The target is L-amino acid N-acyltransferase YncA from unclassified Streptomyces, and the binder is a minibinder.

Target sequence: MSTGAVRVRHARSADLPHIVQLVAEHARYEQAEQPPADLAGRLESLLFGTATPRLRCFVAELDDAGIIGYASCAPELSTWDRAEYLAMDCLFLRDGHRGLRVGPMLVEAVRAEARVLGLTEVQWQTPSWNADAIRFYDRLGARAKEKRRFFLSAG

Starting binder sequence: QTFEEFLASFDPDFYALFIRFYYLLQEFNEDGLNAEEFEEFFELYEMLREFAEENLSEEERRFARMMIRAYFAANFNPFSERARRALLSLFR

Folding the sequences together gives this model.
């Protein structure tokens, strides 16, 4: 069966209204705070304000439905393992499109970006309650380690 | 020597694969890749990287990186920066 109906590409400035909507949907799915009202302006600056942006974003586009998902990533430093790795910050698909192998394609885009940047590893986290996401990542062949994430106000 | 002449000097098969890889980089930036094209991207990347590693000396890889940097210095923009980084990574 052909998968030519879905394509994944780098995000463009014109995508921002759709990306902001997806971020709001993502936050609701995770039962998190809604994004700030100025998110579009922040993302414009972070994604498109320089030729060498730190934050990178990809969109999954379906011919008849438009943009149905996104992923974001940024290089991060590791004192111990490598000079840099690619941290996947977000991965989200709109409800109703999760069965079309779109999730794997968004991860492939992040992996391709890592290769393009000369990085050999992609790392990310998901909460332990999210059994569906964990199963998905396991099917991709990702290895996981248990760690506790701490948050402390800088003041 | 032009960048295209430099690439063609390696091997005709390498040059053809390189041009296809560059096309996929452009499509990733423009219209996007489908699942089959992502598979091809990874295959081409690995074939090109392995060719460079197995068939070029460290000095030749350094020269390739120099040529790539020189070529893209005149054509700076968001896509050309991504292309430059991708091509440099082949000749690590």
């Amino acid at each position: 069966m052909s998968t030519g109906a879905v394509r994944v590409r780098h995000a463009r400035s014109a995508d921002l209204p759709h990306i902001v909507q997806l971020v709001a949907e993502h936050a609701r799915y995770e039962q998190a705070e809604q994004p700030p009202a100025d998110l579009a302006g922040r993302l414009e600056s972070l994604l498109f304000g320089t030729a060498t942006p730190r934050l990178r974003c990809f969109v999954a586009e379906l011919d008849d439905a438009g943009i149905i998902g996104y992923a974001s990533c940024a290089p991060e430093l590791s004192t111990w393992d490598r000079a840099e790795y690619l941290a996947m910050d977000c991965l989200f698909l709109r409800d109703g499109h999760r069965g079309l192998r779109v999730g794997p394609m968004l991860v492939e885009a992040v992996r391709a970006e890592a290769r393009v940047l000369g990085l050999t590893e992609v790392q990310w986290q998901t909460p332990s309650w999210n059994a569906d996401a964990i199963r998905f990542y396991d099917r991709l062949g990702a290895r996981a380690k248990e760690k506790r994430r701490f948050f402390l106000s800088a003041g | 020597q032009t960048f295209e002449e430099f690439l063609a000097s390696f091997d005709p098969d390498f040059y053809a694969l390189f041009i296809r890889f560059y096309y996929l980089l452009q499509e990733f930036n423009e219209d996007g890749l489908n699942a089959e094209e992502f598979e091809e991207f990874f295959e081409l990347y690995e074939m090109l990287r392995e060719f460079a590693e197995e068939n070029l000396s460290e000095e030749e890889r350094r020269f390739a990186r120099m040529m790539i940097r020189a070529y893209f210095a005149a054509n700076f923009n968001p896509f050309s920066e991504r292309a430059r980084r991708a091509l440099l990574s082949l000749f690590r």

Every structure here is a computer model of target and binder together, and every outcome is a prediction drawn from such models, not a laboratory measurement.

The first design carries two mutations in the binder, G32W and R85W. Gly32 sits in a loop, where its backbone hydrogen-bonds to the target's Arg7. Arg85, on helix 5, lies against the target's Leu117 but also close to its Arg56, which has the same charge. Compared with the starting binder, the double mutant is predicted to be far worse, so the start remains the working design. The model no longer settles on a way for this binder to sit on the target, so there are no new contacts to read. A bulky tryptophan in place of glycine may be hard to fit, but the pair doesn't show which change does the harm.

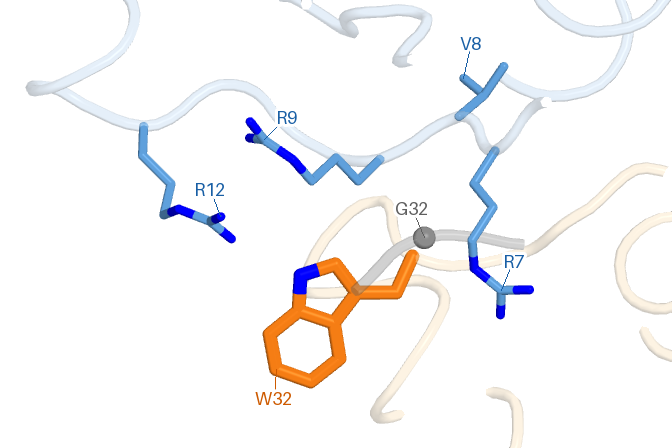
G32W, with the old side chain in gray, the new one in orange and the target's Arg7, Val8, Arg9 and Arg12 in blue, laid onto the earlier design's pose. These views use one predicted model apiece and draw its polar contacts as dashes; some don't hold up in repeat predictions, and the text doesn't count them.

The next design combines Y45H on helix 3 with E81V on helix 5. Tyr45 rests on the target's Arg115, and Glu81 lies against the target's Thr52. The variant's predicted affinity for the target increases, and both mutations pass into the working design. His45 still rests on Arg115, while Val81 reaches both Thr52 and Ala51. Binder Ser89, unchanged, now touches the target's Val116. A small hydrophobic side chain probably suits Ala51 better than a charged one, though the gain belongs to the pair.

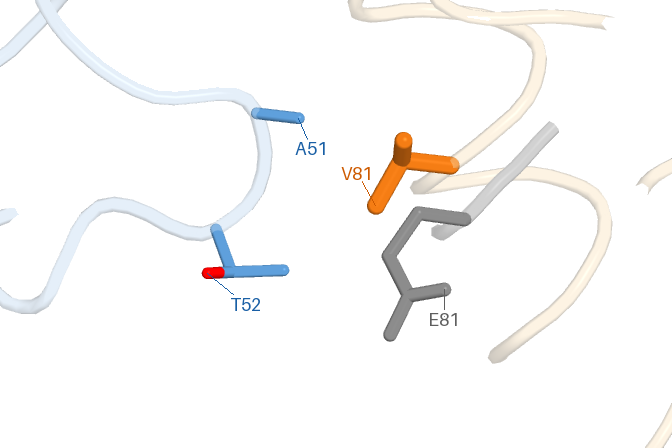
E81V beside the target's Ala51 and Thr52.

F42T and R82Q come next. Phe42, on helix 3, covers the target's Glu108, Arg111, Ala112 and Arg115. Arg82, on helix 5, hydrogen-bonds to the target's His10 and lies against it. The model says this pair greatly weakens the interface, and the working design stands. Thr42 keeps only faint contact with Glu108 and Arg115, and Gln82 still touches His10 but loses the hydrogen bond. Threonine is much smaller than phenylalanine, which likely explains the lost contact at 42. How the cost divides between the two positions is unknown.

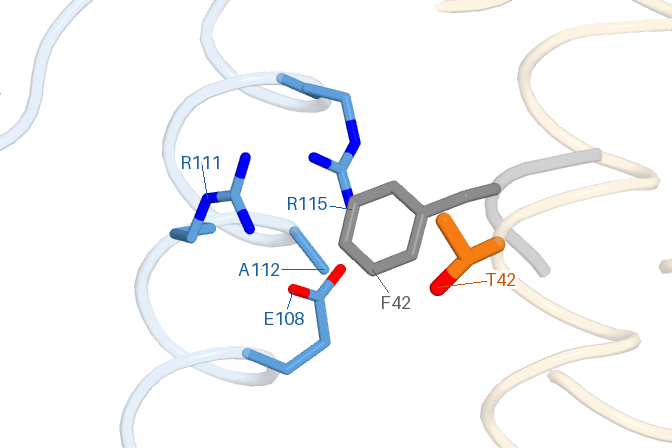
F42T with the target's Glu108, Arg111, Ala112 and Arg115.

Now take F38V with V81H. Phe38, on helix 3, lies against the target's Val8, Glu108 and Ala109, and Val81 is the residue carried forward earlier, touching Ala51 and Thr52. The sequence with both mutations is predicted to bind the target more loosely, and neither is kept. Val38 retains only Glu108, and His81 only Ala51. A new salt bridge from binder Glu46 to the target's Arg115 evidently doesn't compensate. Valine is probably too short to cover what phenylalanine covers, but the histidine may also contribute.

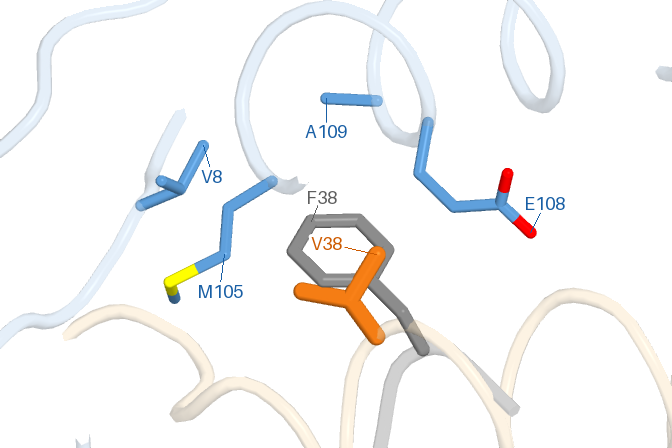
F38V with the target's Val8, Met105, Glu108 and Ala109.

The following design pairs L33Y with R82H. Leu33 sits in the loop before helix 3, and its backbone hydrogen-bonds with the backbone of the target's Val8. Arg82 has the His10 contacts already described. These mutations are thought to leave the binder less able to bind the target, so the working design is unchanged. Oddly, both new residues keep the listed contacts of the old ones. The visible loss is next door: binder Phe28, on helix 2, gives up Val8, Ala109 and its backbone hydrogen bond with His10. The larger tyrosine may disturb that neighbor, but this is only a guess.

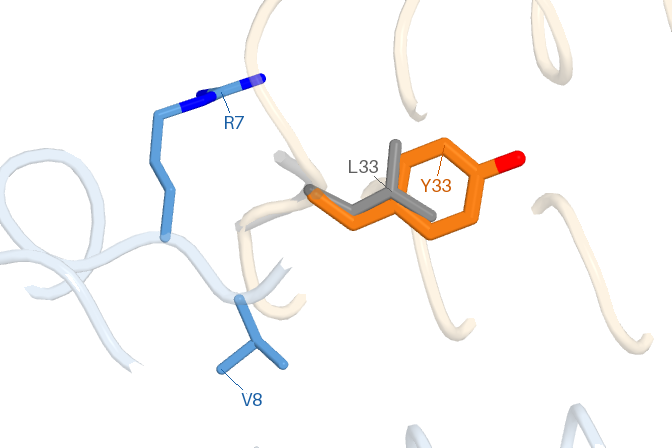
L33Y with the target's Arg7 and Val8.

F38Y and F42I change two aromatic residues of helix 3 together. Phe38 touches Val8, Glu108 and Ala109 on the target; Phe42 covers Glu108, Arg111, Ala112 and Arg115. The model estimates that the pair diminishes binding, and both phenylalanines stay. Tyr38 keeps all its predecessor's contacts, adds Ala112 and hydrogen-bonds through its side chain to the backbone of Val8. Ile42 keeps only Arg111 and Arg115. Isoleucine's smaller, non-aromatic side chain plausibly covers less, though Phe28 also shifts, losing Val8 and Arg9, so the cause remains open.

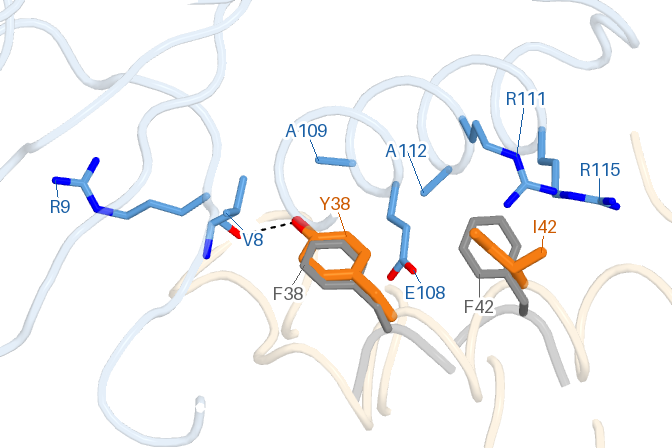
F38Y and F42I with the target's Val8, Arg9, Glu108, Ala109, Arg111, Ala112 and Arg115.

F38Y appears again, this time with F76P. Phe38 is as before, and Phe76, in the loop leading into helix 5, lies against the target's Ala51. Set against the working design, this variant is predicted to be worse and is dropped. Tyr38 again holds its old contacts and gains the hydrogen bond to Val8's backbone, while Pro76 touches nothing lasting on the target. Phe28 once more moves away from Val8 and Arg9, toward Ala112, Glu113 and Val116. The loss of the aromatic ring at 76 may matter, but so may the added hydroxyl at 38.

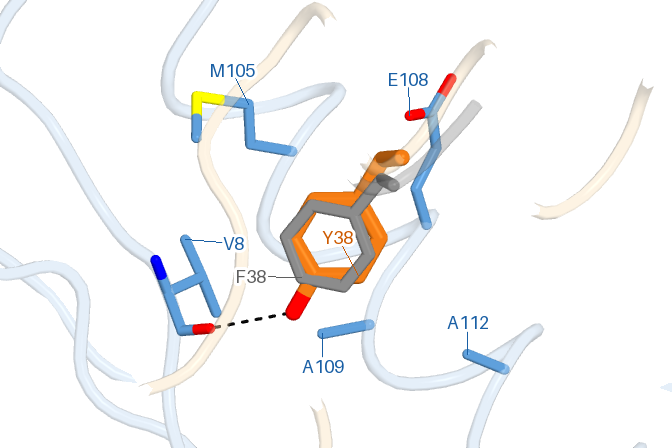
F38Y with the target's Val8, Met105, Glu108, Ala109 and Ala112.

N34T and R82G are tried together. Asn34, in the loop before helix 3, has only slight contact with the target's Val6, Arg7 and Met105. Arg82 holds His10 by a hydrogen bond and by direct contact. The variant's predicted affinity for the target decreases, and the working design stays as it is. Thr34 now rests on Arg7, whereas Gly82 only grazes Val116. With no side chain, glycine can't replace what arginine gives at His10, which is the likelier source of the loss, though not a proven one.

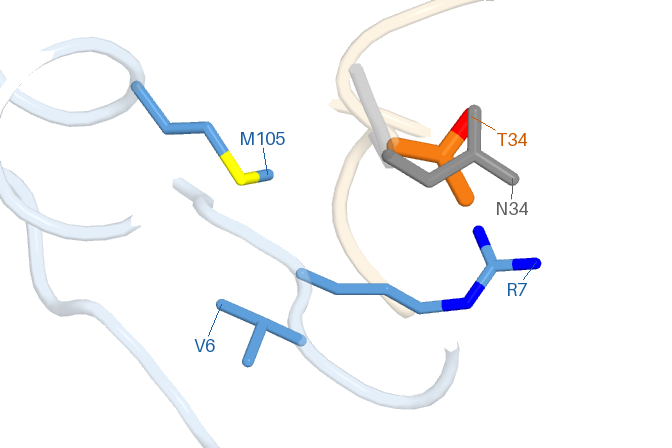
N34T with the target's Val6, Arg7 and Met105.

Two positions on helix 5 change in the next design, P78Q and S89N. Pro78 has no lasting contact with the target, and Ser89 touches Val116. The model says the pair strengthens the interface, and both mutations join the working design. Gln78's side chain hydrogen-bonds to the target's backbone at Leu47 and Thr50 and lies against Ala51 and Pro53; Asn89's side chain hydrogen-bonds to the backbone of Val116. Polar side chains that can pair with exposed backbone are a reasonable explanation. Arg85 also leaves the neighborhood of Arg56, so the credit is shared.

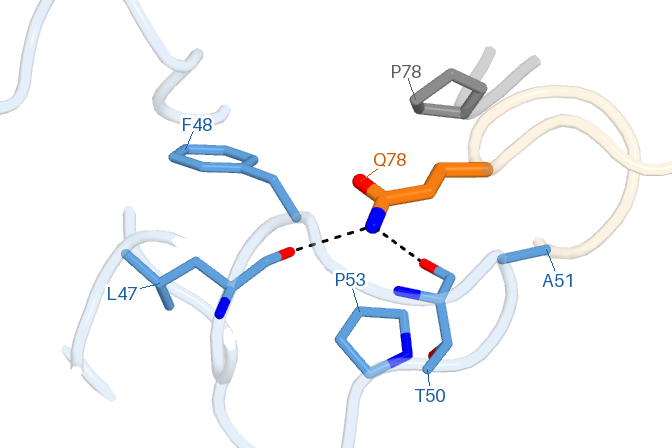
P78Q with the target's Leu47, Phe48, Thr50, Ala51 and Pro53.

G32Y and F42M return to two familiar positions. Gly32's backbone hydrogen-bonds to Arg7, and Phe42 covers Glu108, Arg111, Ala112 and Arg115. The sequence containing both is predicted to bind the target far more loosely, so neither is adopted. As with G32W, the model finds no dependable placement for the binder, and no contacts can be compared. A large side chain in place of glycine is again a plausible problem, but F42M could share the blame.

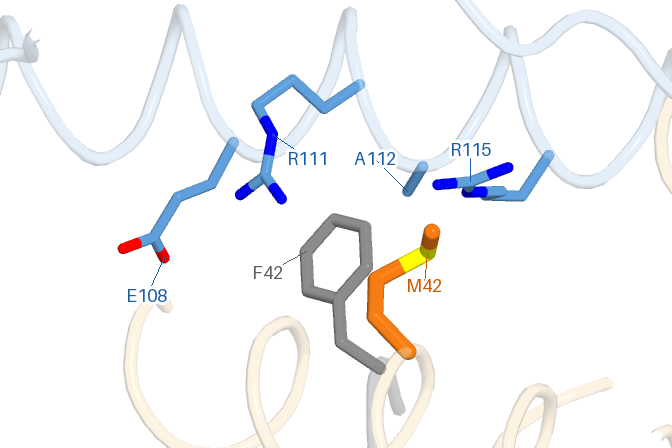
F42M with the target's Glu108, Arg111, Ala112 and Arg115, laid onto the earlier design's pose.

F38L is next, together with R85T. In the current working design Phe38 touches Val8, Met105, Glu108, Ala109 and Ala112. Arg85 now forms a salt bridge with the target's Glu84, hydrogen-bonds to the backbone of Leu117 and lies against that residue. The variant is thought to leave the binder about as able to bind as before, and the working design is retained. Leu38 keeps Val8 and Met105, and Thr85 keeps only its contact with Leu117. Leucine is still sizeable and hydrophobic, which may be why the change is tolerated.

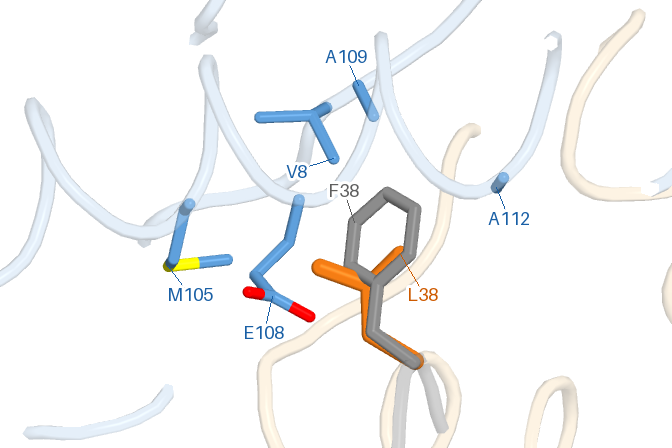
F38L with the target's Val8, Met105, Glu108, Ala109 and Ala112.

F41S is paired with R85S. Phe41, on helix 3, lies against the target's Ala112, while Arg85 has the salt bridge and Leu117 contacts just described. The model estimates that the pair diminishes binding, and neither is kept. Ser41 has no lasting contact with the target; Ser85 turns to Val116, touching it and hydrogen-bonding to its backbone. Small, polar serine is a poor substitute for a hydrophobic ring, so position 41 is a fair suspect, but the two changes aren't separated.

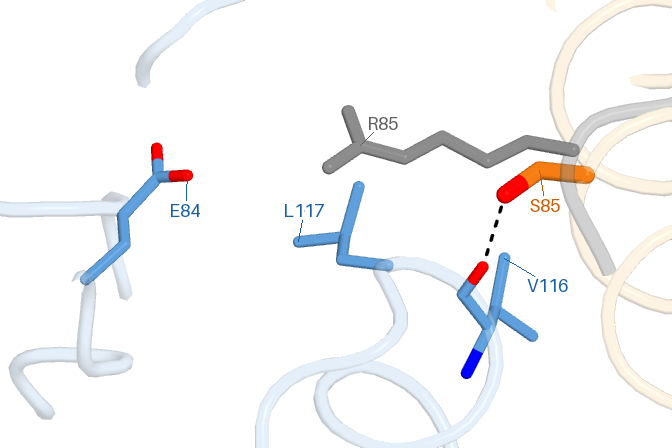
R85S with the target's Glu84, Val116 and Leu117.

Position 41 changes again in F41T, now with E27K on helix 2. Phe41 touches Ala112, and Glu27 has only a slight contact with the target's Arg7. Measured against the working design, the variant is predicted to be worse, and it is set aside. Thr41 loses lasting contact with the target, and Lys27 brings a positive charge near Arg7, which is also positive. Either the lost ring or the charge repulsion could account for the result.

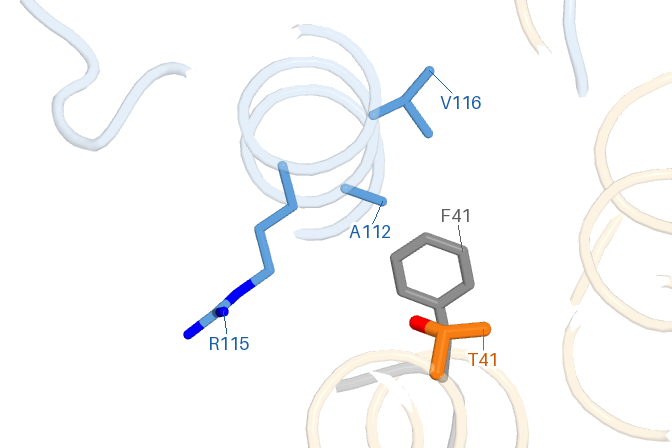
F41T with the target's Ala112, Arg115 and Val116.

L33D and N77V both fall in loops. Leu33 pairs backbone to backbone with Val8, and Asn77 only brushes the target's Ala51. The variant's predicted affinity falls sharply, and the working design holds. The model gives no trustworthy pose, so contacts can't explain the drop. Putting a charge where a hydrophobic residue sat is a likely cause, with N77V not excluded.

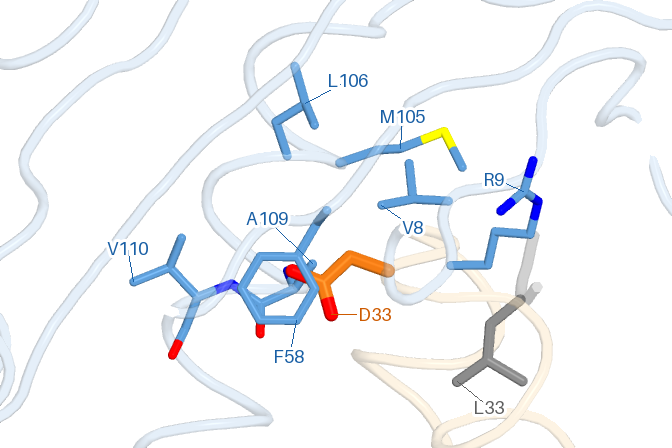
L33D with the target's Val8, Arg9, Phe58, Met105, Leu106, Ala109 and Val110, laid onto the earlier design's pose.

L33N comes with Q78H. Leu33 is as above, and Gln78 makes the hydrogen bonds to the backbone of Leu47 and Thr50 and the contacts with Ala51 and Pro53. The model says this pair greatly weakens the interface, and both original residues remain. Again there is no reliable pose. Asparagine is polar where leucine is hydrophobic, which may hurt, but changing Gln78 may hurt as well.

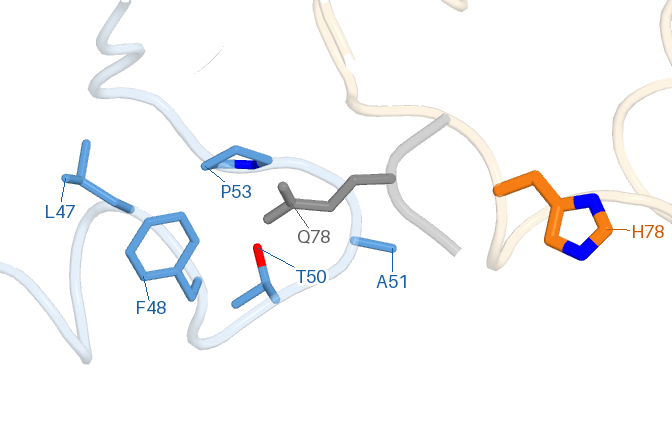
Q78H with the target's Leu47, Phe48, Thr50, Ala51 and Pro53, laid onto the earlier design's pose.

D31E and R85K each preserve charge. Asp31, on helix 2, hydrogen-bonds to Arg7 through its backbone, and Arg85 makes the Glu84 salt bridge and the Leu117 contacts. The sequence with both is predicted to bind with about the same tightness, and the working design is left alone. Glu31 only skims Arg7 and Arg9, and Lys85 keeps Leu117 but not the salt bridge. The contacts lost here seem to be ones the model can spare.

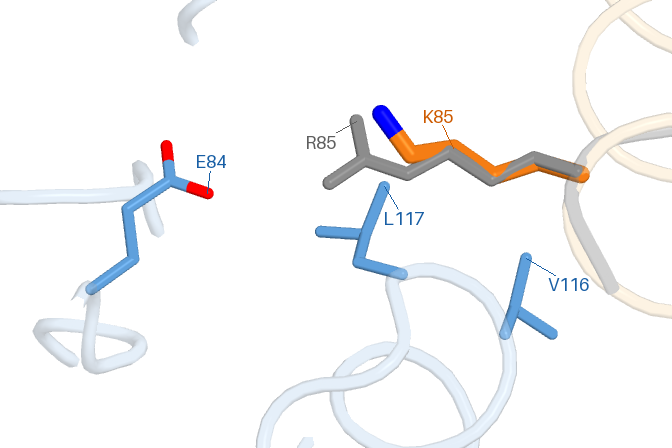
R85K with the target's Glu84, Val116 and Leu117.

The best design overall is therefore the start plus Y45H, E81V, P78Q and S89N, predicted to be far better than the starting binder.

Final binder sequence: QTFEEFLASFDPDFYALFIRFYYLLQEFNEDGLNAEEFEEFFELHEMLREFAEENLSEEERRFARMMIRAYFAANFNQFSVRARRALLNLFR

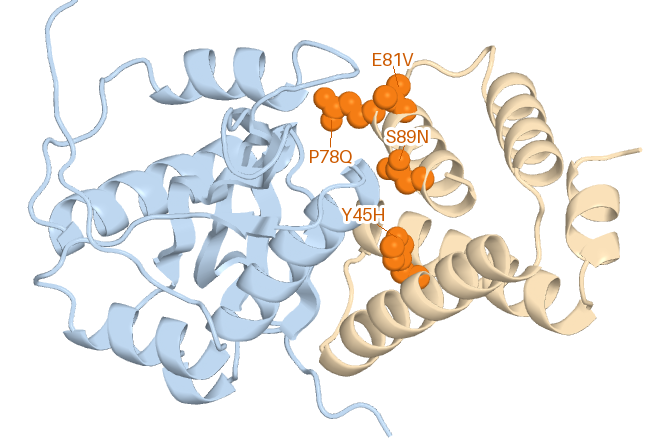
The whole final complex, with the target in pale blue, the binder in pale orange and the side chains that differ from the start as orange spheres.

What does this target want from a binder? The predictions favor a hydrophobic face on helix 3. Phenylalanine at 42 covers Glu108, Arg111, Ala112 and Arg115, and every design that replaces it fares worse. Phenylalanine at 41 suits Ala112, and both small polar replacements lose. Position 38 wants a large hydrophobic side chain: leucine passes, while valine and tyrosine sit in weaker designs. Leu33 and Gly32 are best left alone, since every design that changes either is weaker. Arg82 belongs opposite His10, though its replacements never appear alone. On helix 5, the gains come with valine at 81, near Ala51 and Thr52, and with side chains at 78 and 89 that hydrogen-bond to the target's backbone. Position 85 looks forgiving, as threonine and lysine there both appear in designs that hold level. Things to avoid are bulk at 32, polar or charged residues at 33, and extra positive charge near Arg7. Because every design changes two residues at once, these are leanings from predictions, not settled rules.